Engineer: A phenylalanine in a loop stands out at this site on the target, a carrier domain-containing protein from Actinomycetes. The binder is a 78-residue minibinder.

Target sequence: MHTLDQTEISNRVLAVLEKRFGDAARALTADADLSDTLPGFDSLAALEYVNSVEGEFGIEVDFVGDDVRHWFSTLGRTTEYVRERVEDMTA

Starting binder: NNHKEETEEERAERLERMAILKRLIKRLRRYIRILKELKEEAADDEEKQEKISRKIEFLSEALQGAIATLEILAAMSQ

The two are predicted to dock like this:
Amino acid sequence: MHTLDQTEISNRVLAVLEKRFGDAARALTADADLSDTLPGFDSLAALEYVNSVEGEFGIEVDFVGDDVRHWFSTLGRTTEYVRERVEDMTA
Amino acid sequence: NNHKEETEEERAERLERMAILKRLIKRLRRYIRILKELKEEAADDEEKQEKISRKIEFLSEALQGAIATLEILAAMSQ
């Protein structure tokens, strides 16, 4: 067992975004709003992104209890969400 | 020309995406139902009701998009 660091998580989340959005995702900063930056990042794309992140890290996102729109709005927020969820699984 | 036959790889990708969308639709319908119930339970809590309403709106938009996309993908096999 080993703990994923923030940089590894961020790179893997970025790879998820690059698969769909290509070059537009390559220029993302941690705080760039995905819906403002990525063409076609509508509500369906956002939830498909959530689903891809769930699969990438083996986590389950809580759509009822968590502010999913907030946590999945930027690369940085998604990275922090994943780190917290993965730490919960390994505690 | 737009009706060229799918490759096996393209068909597999389409079927996989359809399966993902079907699961997402089921999840979204379940969560929207739960959120509507929670909204009713929050009767006089205006801030809580507003937060729940925004979640419902967001998930409902995604649900409509998922249904529309699934219909398009299903029609491609015809």

How do they meet?

Analyst: That phenylalanine is the target's F63, beside V64. The binder's first helix lies against both and against the target's L47, while its second helix covers the target's S43 and also reaches L47. Every structure and binding effect here is a model prediction, and experiments might show otherwise.

Engineer: With the starting binder as the template, what do R27->D, L35->M and L38->F do?

Analyst: They are predicted to destabilize the complex greatly. In the first helix, R27 forms a salt bridge with the target's E54 and packs against F63, whereas the short, acidic aspartate makes no lasting contact. M35 and F38 both touch the target's V64, and binder K55 gains backbone hydrogen bonds, but these apparently cannot compensate.

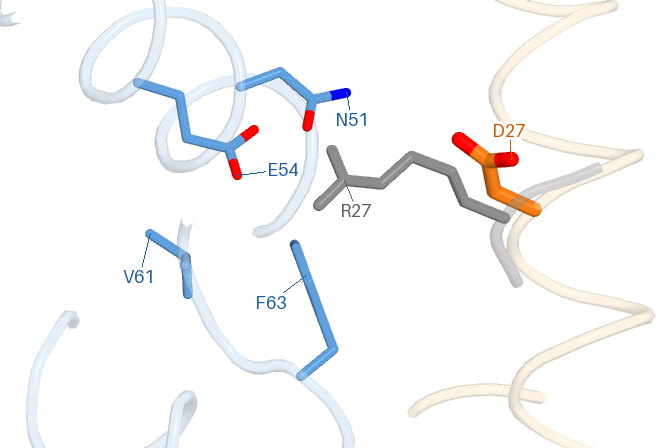
R27->D near target N51, E54, V61 and F63, with the old side chain gray, the new one orange and target residues blue. Throughout, dashed lines are the polar contacts of just the one model drawn; the discussion ignores those that don't recur across predictions.

Engineer: What about L21->I, L24->P and L28->P?

Analyst: A large destabilization is predicted, with no reliable binding pose. L21 only grazes the target, but L24 and L28 both rest on its L47. Proline lacks the backbone hydrogen a helix needs, so two of them probably distort the first helix.

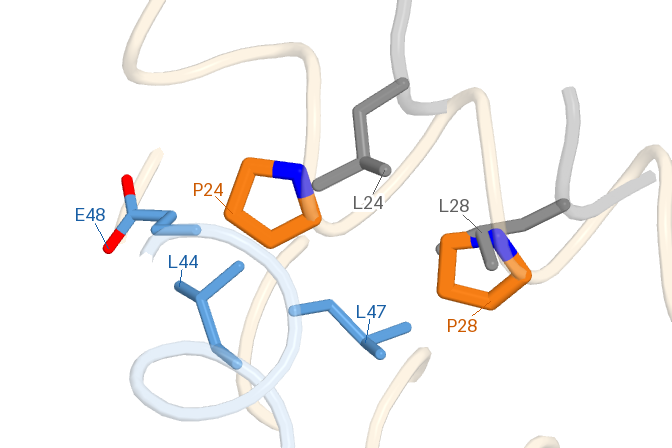
L24->P and L28->P, laid onto the template's pose, near target L44, L47 and E48.

Engineer: And F58->T with G65->L, in the second helix?

Analyst: The pair is predicted to destabilize the complex severely, leaving its arrangement uncertain. F58 spreads over the target's S43, A46, L47 and R69, an area threonine is too small to cover. Leucine also adds bulk where glycine skims the target's L44, so either edit could be responsible.

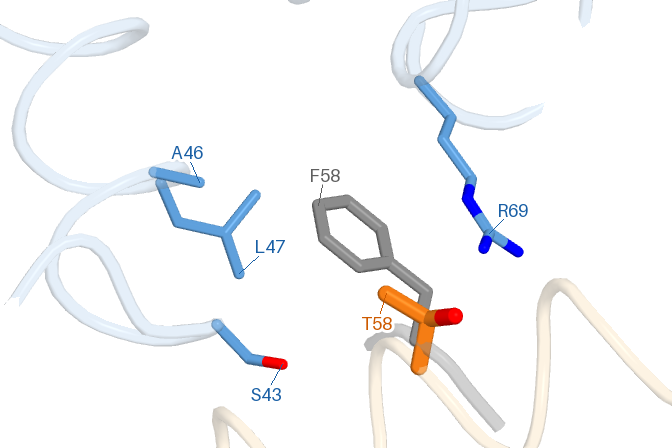
F58->T beside target S43, A46, L47 and R69.

Engineer: How does Y31->F with T69->Q fare?

Analyst: Predicted stability is essentially unchanged, and the template stays. F31 lies against the target's F63 and V64 just as tyrosine does, suggesting that the hydroxyl adds little. Binder position 69 hardly reaches the target's L44 with either side chain.

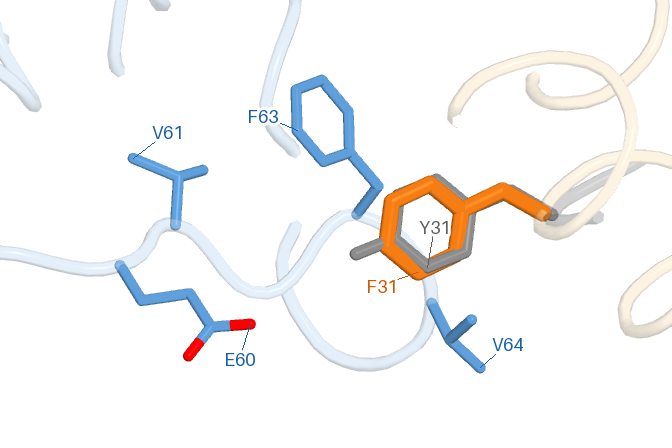
Y31->F near target E60, V61, F63 and V64.

Engineer: Suppose the edits are F58->L and A66->V?

Analyst: These are predicted to destabilize the complex sharply, and no dependable pose emerges. Leucine keeps position 58 hydrophobic but lacks the flat ring that covers the patch around the target's L47. Valine, which suits helices less well than alanine, may also hurt at the edge by the target's L44.

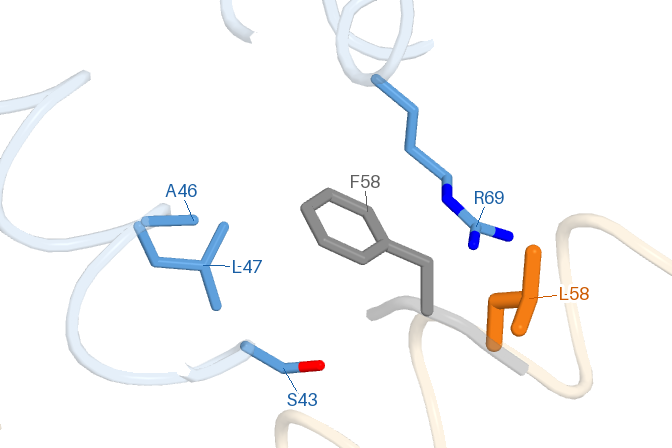
F58->L with target S43, A46, L47 and R69.

Engineer: What happens with Y31->I, F58->S and A62->F?

Analyst: The prediction is a heavily destabilized complex with no clear docking. Y31 gives up its ring beside the target's F63, and F58 shrinks to a small polar residue. A62 sits against the target's S43 and L47, where a new ring may crowd the surface without replacing the one lost at 58.

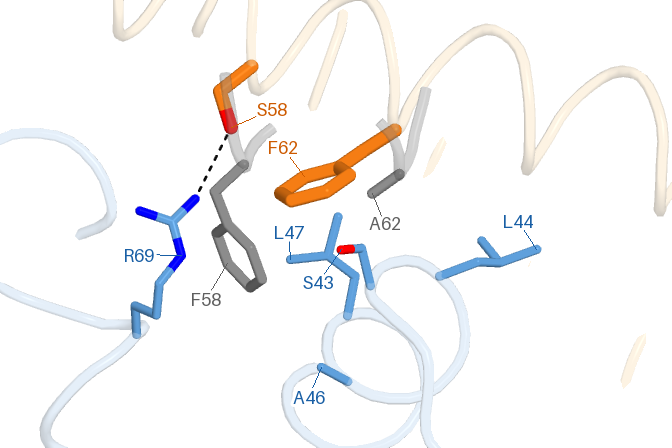
A62->F and F58->S near target S43, L44, A46, L47 and R69.

Engineer: And R27->K together with F58->R?

Analyst: Again the complex is predicted to be strongly destabilized, and the binder's placement is unresolved. Lysine keeps the charge that pairs with the target's E54, though not arginine's flat, hydrogen-bonding tip. Arginine at 58 would bring positive charge to a largely nonpolar patch beside the target's R69, plausibly the greater problem.

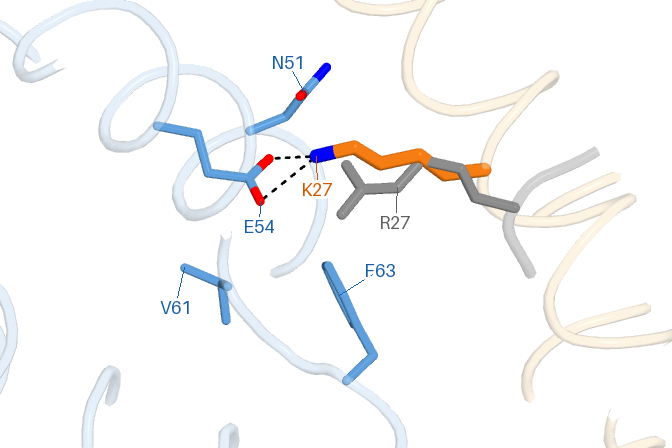
R27->K near target N51, E54, V61 and F63.

Engineer: What do L21->M and A62->I give?

Analyst: They give a large predicted destabilization and no trustworthy pose. L21 is marginal, just brushing the target's L44 and E48. I suspect position 62 more, since a branched side chain there could push the second helix away from the target's S43 and L47.

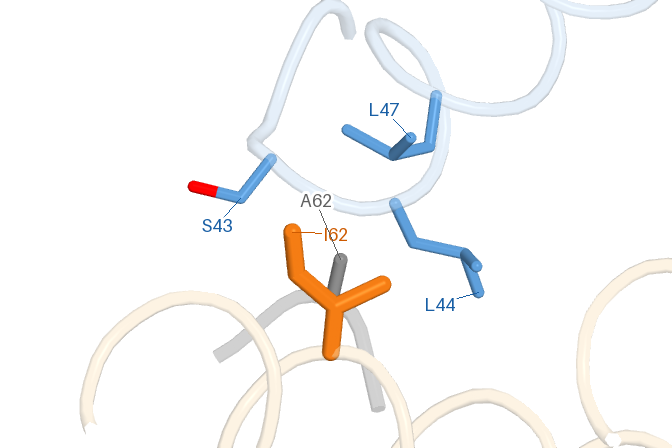
A62->I beside target S43, L44 and L47.

Engineer: How about R27->I with A62->V?

Analyst: This variant is also predicted to destabilize the complex greatly, without a settled binding mode. Isoleucine cannot form the salt bridge to the target's E54. Even valine may be too big for alanine's place against the target's S43 and L47, though the effects cannot be separated.

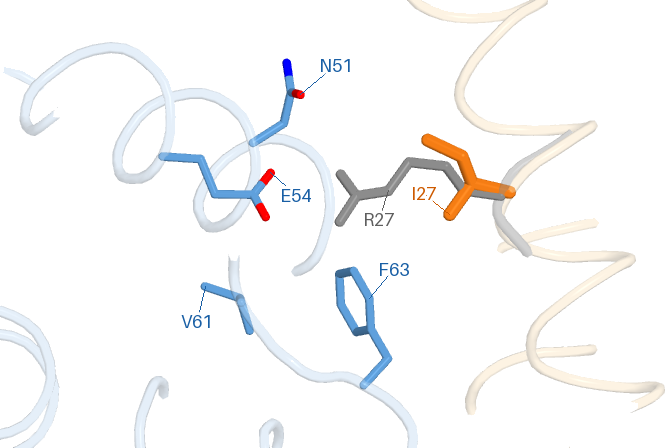
R27->I, laid onto the template's pose, near target N51, E54, V61 and F63.

Engineer: What follows from L35->E, G65->T and A66->V?

Analyst: Severe destabilization is predicted, and the pose becomes unreliable. Glutamate puts a charge where L35 meets the target's nonpolar V64. The other edits place branched residues side by side near the target's L44, which could crowd it or weaken the second helix.

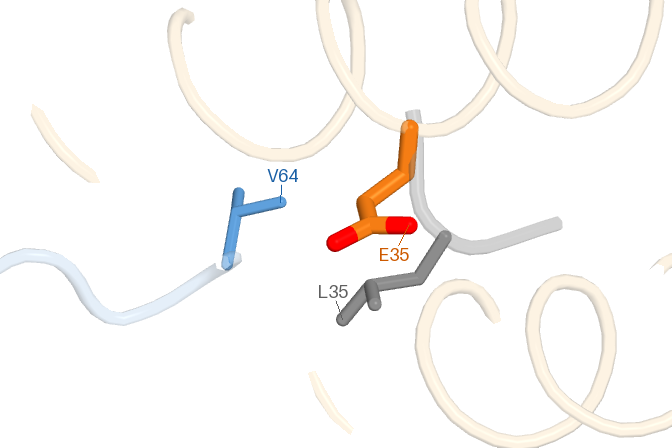
L35->E beside target V64.

Engineer: And L28->W combined with A62->I?

Analyst: Together they are predicted to destabilize the complex badly, with no convincing fit. L28 and A62 approach the target's L47 from different helices, so enlarging both may overfill that space. A62->I also appears in an earlier destabilized variant, so tryptophan's own effect is unclear.

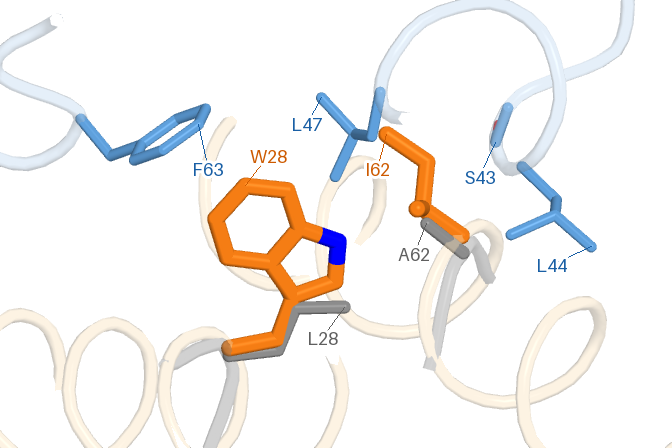
A62->I and L28->W, laid onto the template's pose, near target S43, L44, L47 and F63.

Engineer: What about R27->F and F58->Q?

Analyst: The complex is predicted to be far less stable, and its geometry is undetermined. A ring at 27 might still meet the target's F63, but it cannot pair with E54. Glutamine at 58 offers a polar amide where phenylalanine covers the target's A46 and L47.

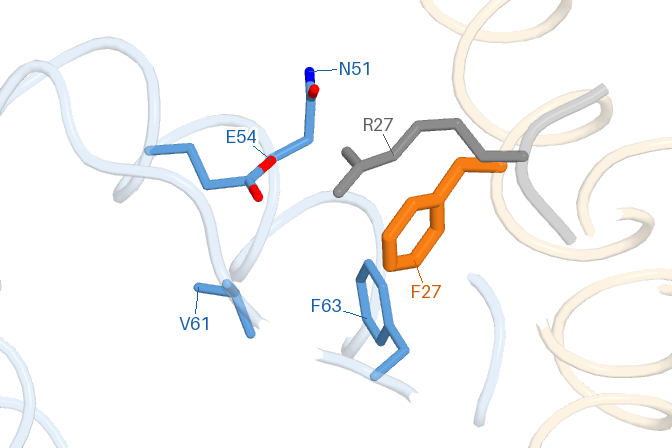
R27->F, laid onto the template's pose, near target N51, E54, V61 and F63.

Engineer: How do R17->K, I34->V and L59->I compare with the template?

Analyst: They are predicted to destabilize the complex, though more moderately. In the first helix, R17 forms a salt bridge with the target's E48 despite the like charge of its R20 nearby, while lysine holds no steady contact. V34 still meets the target's V64, but binder Y31 loses it, and position 59 remains peripheral. The missing salt bridge is a likely contributor.

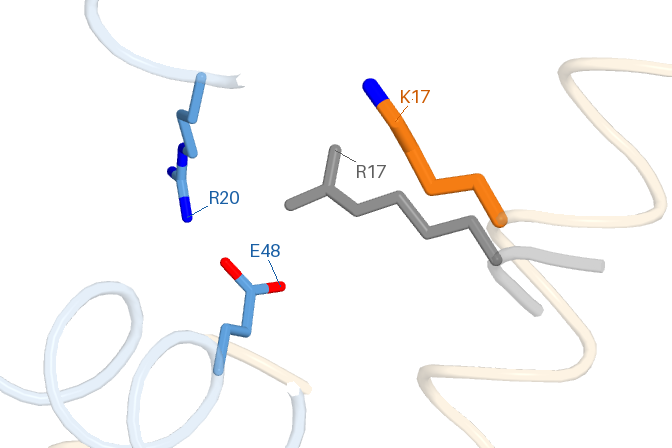
R17->K near target R20 and E48.

Engineer: What is the result of K55->Y and A66->K?

Analyst: A major destabilization is predicted, with no credible pose. From the second helix, K55 donates a hydrogen bond to the backbone of the target's V64, which tyrosine may not reproduce. Lysine at 66 brings a long, charged chain near the target's nonpolar L44. Either could matter.

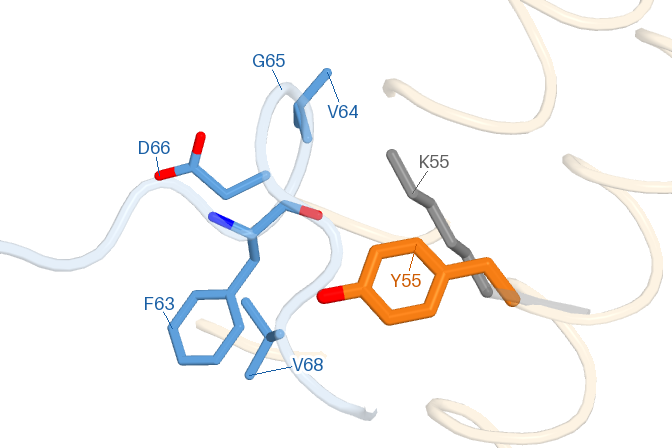
K55->Y, laid onto the template's pose, near target F63, V64, G65, D66 and V68.

Engineer: And R17->Q, Y31->L and A66->F?

Analyst: This set is predicted to destabilize the complex markedly, and the binder finds no definite position. Glutamine removes the charge that pairs with the target's E48, and leucine reshapes the contact with F63 and V64. Every variant so far that enlarges binder A66 loses its pose, hinting at limited room near the target's L44.

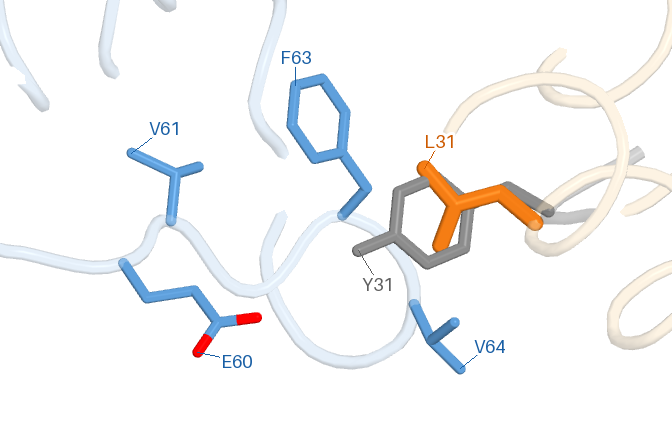
Y31->L near target E60, V61, F63 and V64.

Engineer: What do R17->I and Y31->Q do?

Analyst: They are predicted to destabilize the complex, although it keeps a pose. Q31 still lies against the target's F63 and V64, but I17 makes no steady contact. As with lysine at 17, losing the salt bridge to the target's E48 may explain part of the decline.

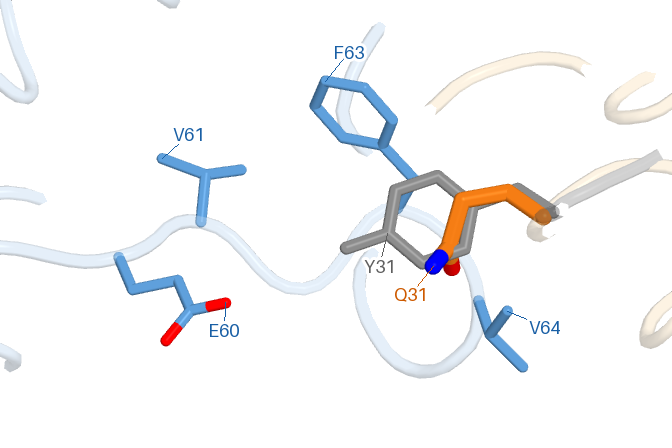
Y31->Q near target E60, V61, F63 and V64.

Engineer: What about A19->V, L35->F and R54->G?

Analyst: These are predicted to stabilize the complex, and the variant becomes the template. F35 keeps leucine's contact with the target's V64, using a broader surface. V19 stays clear of the target, while glycine at 54 removes a positive charge and just grazes the target's R69.

The backbone of binder A62 gains a hydrogen bond to the target's S43. Meanwhile binder E61 loses its bond to S43, K55 loses its bond to the V64 backbone, and I34 slips off V64. The binder may be seated a little differently, but no single edit can take the credit.

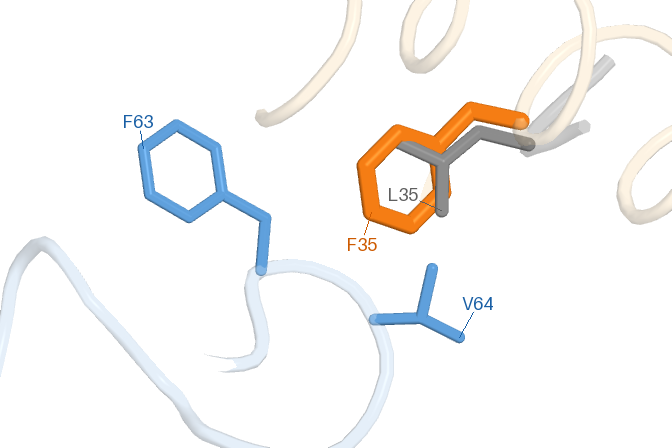
L35->F beside target F63 and V64.

Engineer: On that template, how do Y31->A and E61->Q fare?

Analyst: The pair is predicted to stabilize the complex further, so both edits join the template. A31 keeps contact with the target's F63 but no longer reaches V64. Binder L24 and L28 now pack against F63 as L59 leaves it, and binder I20 meets the target's N51. Removing the ring may let the first helix settle closer. Q61, like the glutamate, only skims the target's S43, though dropping its charge could contribute.

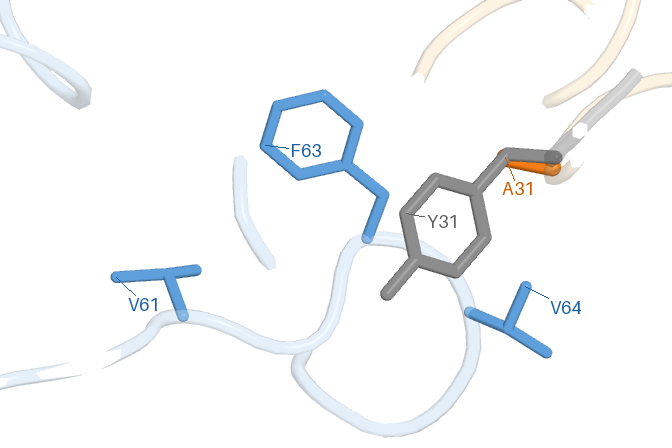
Y31->A near target V61, F63 and V64.

Engineer: And L28->F with A42->V?

Analyst: They are predicted neither to stabilize nor to destabilize the complex appreciably, so the template stays. F28 touches the target's L47 and F63 as leucine does, and position 42 remains off the interface. Binder L24 trades the target's L47 for E48 and N51, and A62 gains L44, while I20 and A31 lose their contacts. These shifts seem to cancel.

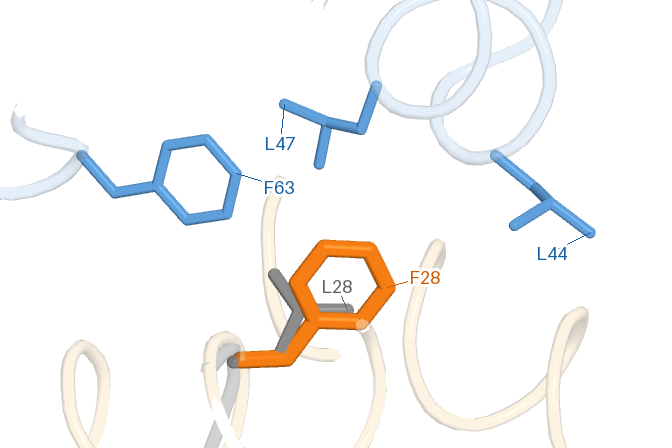
L28->F near target L44, L47 and F63.

Engineer: Which design is best overall?

Analyst: The template carrying A19->V, Y31->A, L35->F, R54->G and E61->Q. It is predicted to form a more stable complex than the starting binder, with a confidently modelled interface.

Final binder: NNHKEETEEERAERLERMVILKRLIKRLRRAIRIFKELKEEAADDEEKQEKISGKIEFLSQALQGAIATLEILAAMSQ

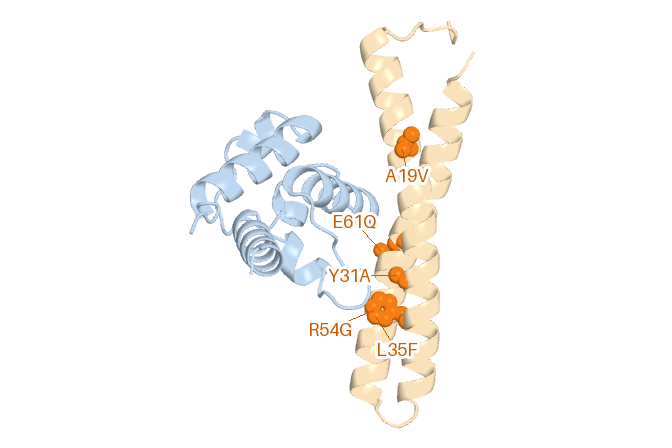
The whole final complex, with the target pale blue, the binder pale orange and side chains that differ from the start as orange spheres.

Engineer: So what does this target want from a binder?

Analyst: The predictions favor a hydrophobic core flanked by arginines. Binder L24 and L28 cover the target's L47 and F63, with phenylalanine tolerated at 28. A small A31 fits beside F63, and nonpolar I34 and F35 meet V64. On the second helix, they favor aromatic F58 across the target's S43, L47 and R69, and small A62, whose backbone bonds to S43. At the flanks, binder R17 pairs with the target's E48, and R27 pairs with E54 while bonding to the backbone of V61.

They disfavor prolines in the first helix, replacing F58 or either arginine, and added bulk at binder positions 62, 65 and 66. Because every variant combines edits, these preferences remain inferences, best supported where several variants agree.